# Nanobody variants against a snake toxin-like domain protein

The target is a snake toxin/toxin-like domain-containing protein from Cyprinodontiformes.

Target sequence: MRTVILAVLVFLLISQNEALRCYCGGKRRCSSSIETCVGSDSVCISASFYGVPNPFYFKGCYRERDCRTVNYPGISSASCCHSDLCNR

Starting nanobody, numbered sequentially along the chain: QVQLQESGGGLVQAGGSLRLSCAASGSISSFVPIGWYRQAPGKEREFVAAIFGSGGTPYRDSVKGRFTISRDNAKNTVYLQMNSLKPEDTAVYYCAALAFGGTRAEHYWGQGTQVTVSS

Backbone model:
């Protein structure tokens, strides 16, 4: 009985440590318009590839350390942000 | 899993040439893009050149006209021809690719190859 109560309390605490959520879209497969990130180094990305013959974009969870490598001079721009659903 | 393996680094005199290779464990035509970054001791990793599936080839300004990126899809290999090398080009050169093969965009990195240009 007390073990179940402790397990429920721990589960509720884990549930309140929200993983970052990001809008998902563009050139990628999304199961929903919102995805939940895995990993503490996650950010939300919004990237636009405007300098290619067939322009495209993508949005979703991304690793923070890779954000700068999506910026190709004259080809693409990307922004990363750290708050829930920030990559409108 | 995509694996990238660099080769072709070495020691060369200023004004000399080297050709770097990056062999991929998958079709490089599916990457948008694949290319090269470099990192000198005590400095941040910086963009050098990339090649896009659509054919675009952006370069860092300081290497334009000296470096040429190309690819051979049959060999799943990207090349960086480096001419008129300068001591400032000394760095570890990393191959990197951005791919959209799954439910998310992913960056893949090679282990790096050392390029040293002596004056």

All structures and effects on binding here are computed rather than measured, and each outcome reflects how a structure prediction model judges the interface.

1. The F52H/S54T/G102P variant, modelled in complex with the target, is seemingly a weaker binder than the starting nanobody, which remains the working design. In CDR2, F52 lies against target F49, V52, Y72 and I75, and S54 meets target P53, while G102 in CDR3 only grazes target R29. Histidine may be too polar for that hydrophobic cluster, but the variant cannot be placed reliably, and any of the three mutations could be responsible.

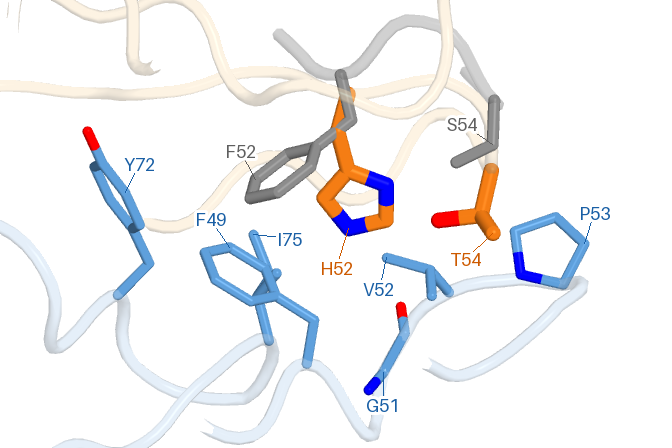
F52H and S54T beside target F49, V52, P53, Y72 and I75, with old side chains gray, new ones orange and target residues blue. Here and below, any dashes link polar atoms that lie close in one sampled model; the description keeps to bonds found in a majority of the models.

2. Next is P58Y, which leaves predicted binding essentially unaffected. Proline and tyrosine both rest on target I75 from this CDR2 position, so the larger ring finds no new partner, and binder S54 slips off target P53. The working design keeps proline.

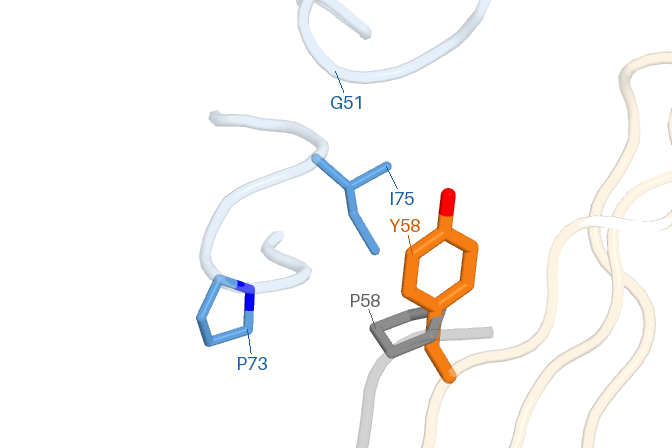
P58Y with target G51, P73 and I75.

3. The computed binding call for F52Y with L98Y is a loss. Binder F52 and L98, the latter in CDR3, both touch target F49. Two tyrosines may crowd that shared surface or bury hydroxyls without partners, though there is no dependable model of this complex to check. Neither is kept.

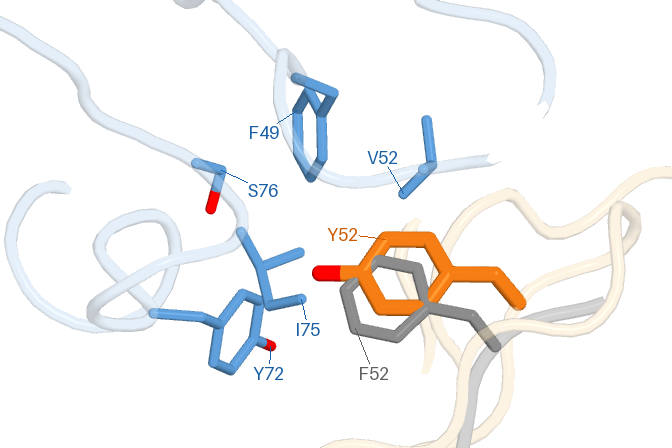
F52Y among target F49, V52, Y72 and I75.

4. F100M in CDR3 is expected to raise affinity for the target. Methionine keeps the ring's contacts with target K27, F56 and F58, and adds both packing and a backbone hydrogen bond to target R28. The backbone of binder G102 also bonds to that arginine, while binder R104 gains a hydrogen bond to the target V38 backbone and a salt bridge to target D41. The flexible side chain plausibly lets the loop settle closer. F100M enters the working design.

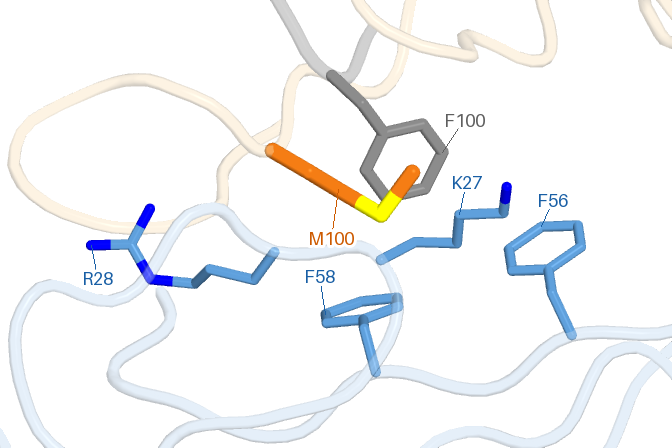
F100M with target K27, R28, F56 and F58.

5. By the model's reckoning, the F52V/L98I/M100I variant is a far weaker binder than the working design, and it is dropped. Beforehand, F52 covers its hydrophobic cluster, L98 meets target F58 and Y62, and M100 spans target K27, R28, F56 and F58. No convincing bound arrangement emerges afterwards. All three replacements are nonpolar but β-branched, which suggests that reach and shape matter as well as hydrophobicity.

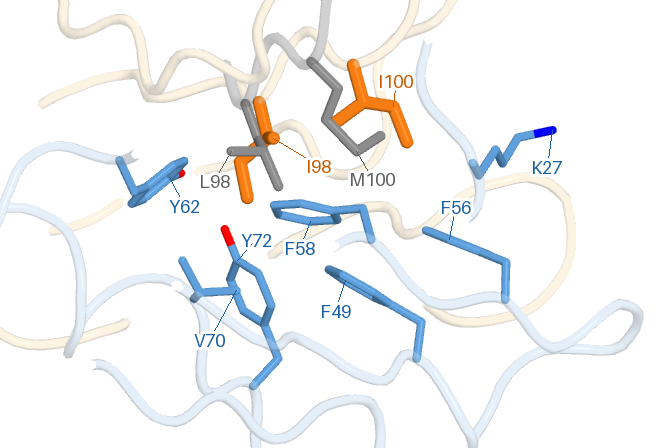
M100I and L98I near target K27, F49, F56, F58 and Y62.

6. Per the model, G56V with R104N probably impairs recognition of the target. Position 56 in CDR2 only brushes the surface with either residue. Binder R104, however, hydrogen-bonds to target V38 and S42, pairs with target D41 and lies along target C61, Y62 and R63. The short, neutral asparagine gives all this up, which likely outweighs any relief of repulsion from target R63. The working design stands.

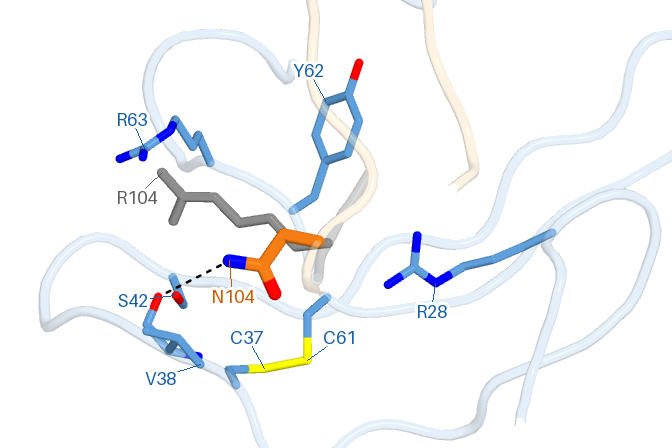
R104N with target V38, S42, C61, Y62 and R63.

7. Modelled on the target, the G56T/H107T variant appears to be a much stronger binder. T56 stays at the fringe. In CDR3, T107 preserves histidine's hydrogen bonds to target Y62 and T69 and its packing against target D66, while its backbone hydrogen bond moves from target D66 to Y62. A compact hydroxyl side chain may fit this polar patch better, but a few contacts vanish elsewhere, and neither mutation is tested alone. Both join the working design.

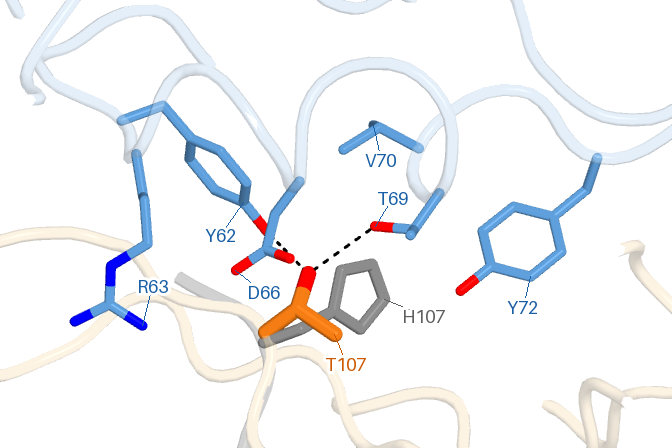
H107T beside target Y62, D66 and T69.

8. With T56I and R104S, predicted binding is diminished. I56 now makes real contact with target I75, but serine cannot reproduce the arginine's bonds to target V38, D41 and S42. Binder M100 and G101 also lose their backbone bonds to target R28. As in variant 6, shortening R104 is the likelier cause, and the pair is set aside.

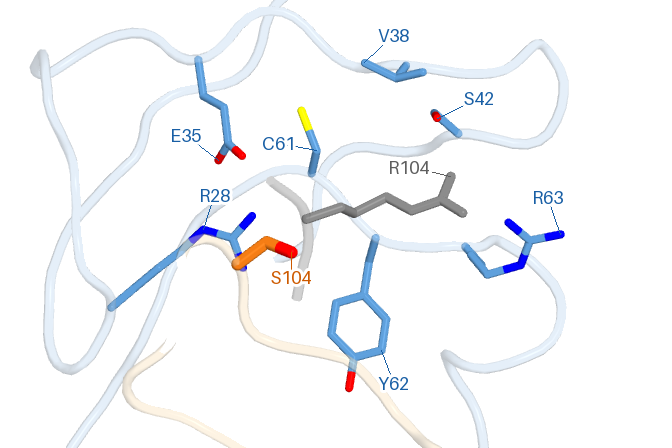
R104S near target R28, E35, V38, S42 and Y62.

9. For L98M, the computed call is no appreciable change in binding. Leucine touches target Y62 in the working design, whereas methionine reaches target F49, F58 and V70. One set of nonpolar contacts apparently substitutes for another, with no benefit from having more neighbours. L98 stays.

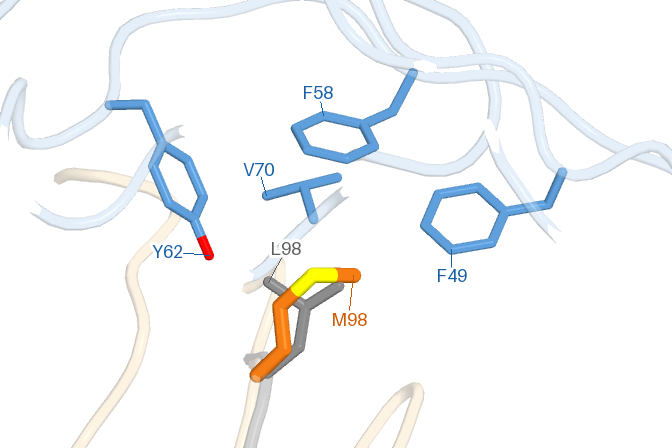
L98M among target F49, F58, Y62 and V70.

10. F31P together with T107A is expected to lower affinity sharply. F31 in CDR1 only skims target K27, and proline makes no lasting contact. A107 still sits on target D66 and bonds through its backbone to target R63 and D66, but the bonds to target Y62 and T69 are gone. The missing hydroxyl is a natural suspect, although proline could also distort CDR1. Neither is carried forward.

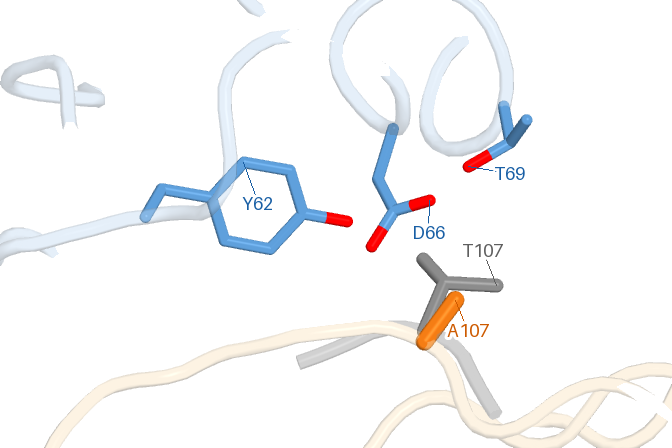
T107A with target Y62, D66 and T69.

11. The model rates the A105I variant a far weaker binder than the working design, so alanine stays. This CDR3 alanine tucks against target F58 and Y62, and isoleucine retains only the former. Binder M100, G101 and G102 all lose their backbone hydrogen bonds to target R28, suggesting that branching so near the main chain displaces the loop.

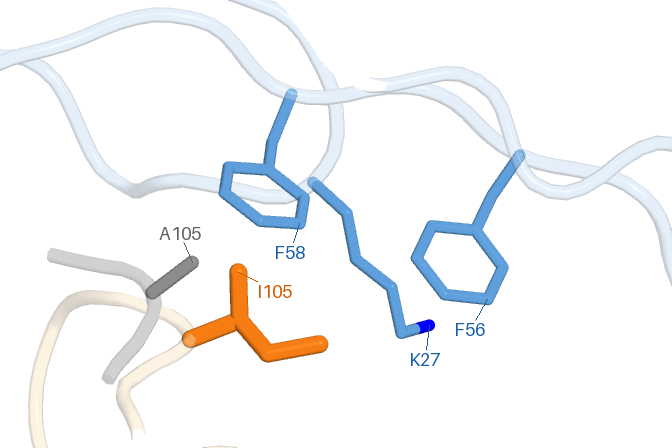
A105I near target K27, F56 and F58, with the old binder laid onto the new pose.

12. Per the model, F31Q with A105D probably impairs recognition severely. Q31 has no stable partner. D105 remains against target F58 and Y62 and forms a salt bridge with target R28, but binder M100 loses its backbone bond to that arginine and its contact with target K27, and binder P33 leaves target Y72. The ion pair may not repay the cost of desolvating a carboxylate beside aromatic rings. Both mutations are dropped.

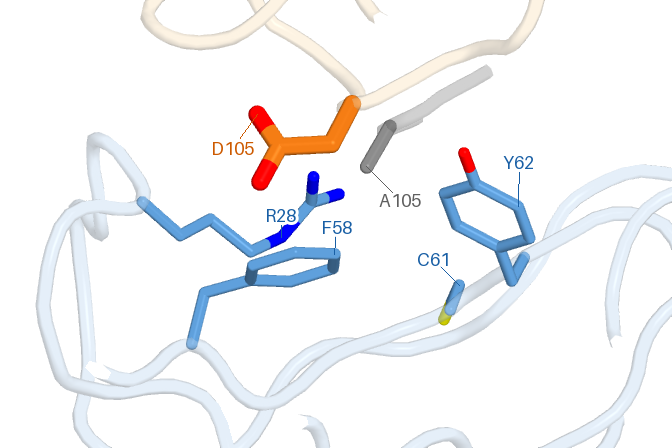
A105D with target R28, F58 and Y62.

13. The M100L/G102Q/A105W variant looks like a stronger binder in the modelled complex. W105 lies against target F56 and F58 and hydrogen-bonds to the target K27 backbone, taking over the residues that M100 contacted. L100 instead rests on target R28, and Q102 just grazes target R29. Binder positions 100 to 102 lose their backbone bonds to target R28, so the broad indole may be compensating, though the mutations cannot be credited separately. All three enter the working design.

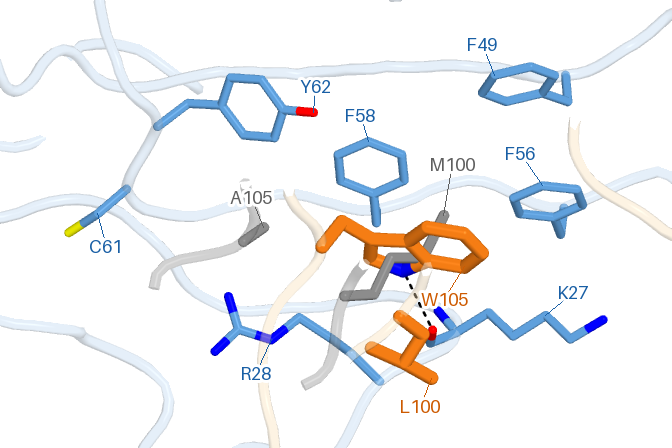
A105W and M100L with target K27, R28, F56 and F58.

14. Here P33V, F52Q and S54D come together, and predicted binding falls. In CDR1, valine keeps proline's contact with target Y72. Q52 still reaches target V52 and I75 but loses the target aromatics F49 and Y72, while D54 gives up serine's contact with target P53. Poorer nonpolar coverage by CDR2 is a reasonable explanation. The working design is unchanged.

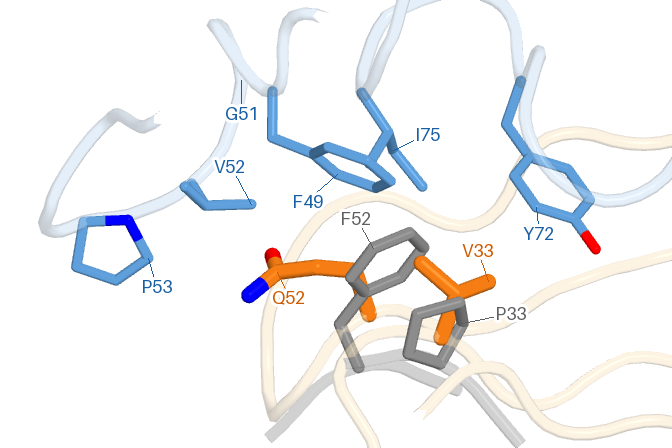
F52Q and P33V near target F49, V52, Y72 and I75.

15. The predicted effect of L98W on binding is a large loss. Leucine now sits against target F49, and with tryptophan the nanobody finds no well-defined placement. Since methionine is tolerated in variant 9, this site probably admits a flexible aliphatic chain but lacks room for a rigid double ring. Leucine is retained.

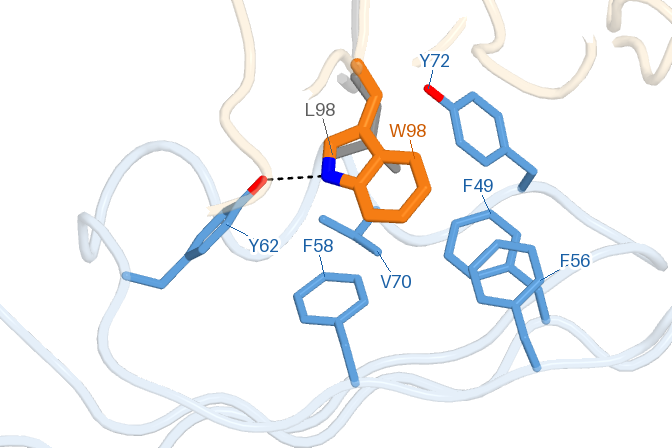
L98W among target F49, F58, Y62, V70 and Y72.

16. W105L is expected to reduce affinity. Leucine contacts target R28, F58 and Y62, but forfeits the indole's packing on target F56 and its hydrogen bond to target K27. Binder L100 shifts from target R28 to F56, apparently without making up the difference. This single mutation supports a contribution from W105 itself, which stays.

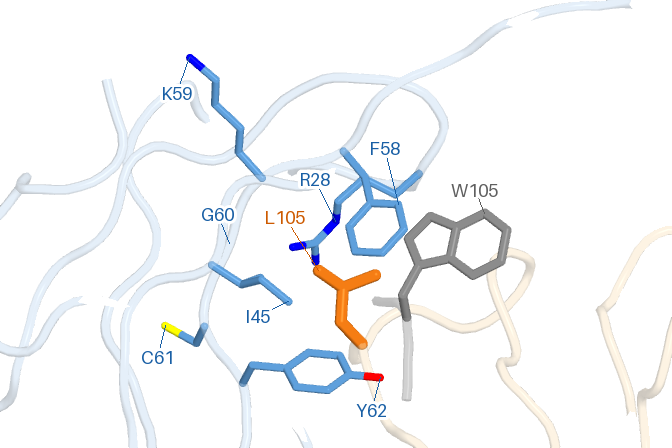
W105L with target R28, F58 and Y62.

17. As the model sees it, the F31I/T103S/R104A variant binds far more weakly than the working design, and it is not kept. Binder position 31 has no persistent contact either way, and R104 is by now only glancing off the target. In CDR3, the backbone bond from position 103 moves from target R28 to R29, and L100 loses target R28. These modest changes do not explain so large a drop.

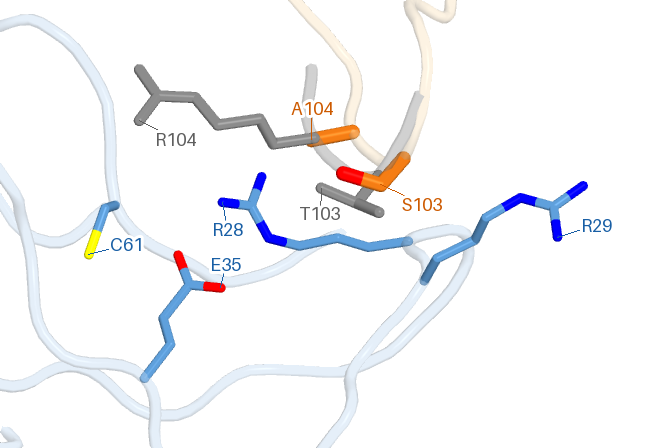
T103S and R104A near target R28, R29, E35 and C61.

18. According to the model, F52Y/T103E/W105R probably weakens recognition a great deal. Y52 loses target Y72, and E103 loses threonine's backbone bond to target R28. R105 gains a salt bridge to target E35 and a backbone bond with target R63, but abandons target K27, F56 and F58 and brings positive charge close to target R28. The new polar contacts seem a poor exchange for aromatic packing, and none of the mutations is kept.

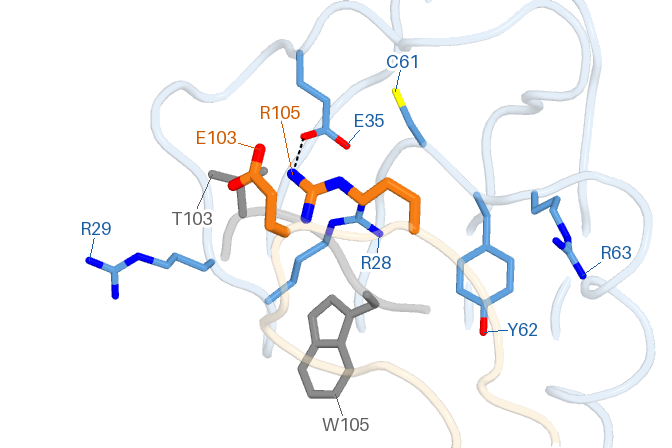
W105R and T103E near target R28, R29, E35 and R63, with the old binder laid onto the new pose.

The best design overall is variant 13, which is predicted to bind far better than the start and differs from it by G56T, F100L, G102Q, A105W and H107T.

Final sequence: QVQLQESGGGLVQAGGSLRLSCAASGSISSFVPIGWYRQAPGKEREFVAAIFGSGTTPYRDSVKGRFTISRDNAKNTVYLQMNSLKPEDTAVYYCAALALGQTRWETYWGQGTQVTVSS

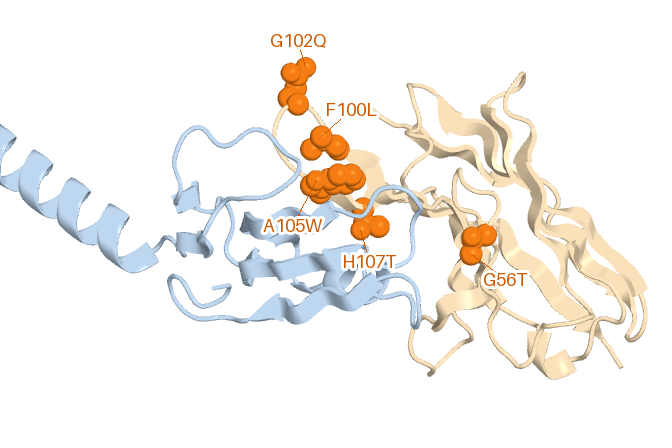
The whole final complex, with the target pale blue, the binder pale orange and the side chains that differ from the start as orange spheres.

Against this target, the predictions favor a binder that covers two hydrophobic patches with well-fitted rings: phenylalanine at 52 for target F49, V52, Y72 and I75, and tryptophan at 105 for target F56 and F58. They favor leucine or methionine at binder position 98. At 100, methionine does better than phenylalanine, and leucine serves alongside W105. The polar patch of target Y62, D66 and T69 appears to suit a small hydrogen-bonding residue at binder position 107, here threonine, introduced together with T56. Binder framework residues Y37, F47 and W109 add contacts around target D66, T69 and Y72, although no variant tests them.

The predictions disfavor tryptophan at binder position 98 and isoleucine or leucine at 105. With less certainty, because the mutations come in groups, they also argue against a charge at 105, a smaller or more polar residue at 52, removing the T107 hydroxyl, and replacing F31 or R104. A new salt bridge does not rescue the variants that lose packing and backbone hydrogen bonds along the way.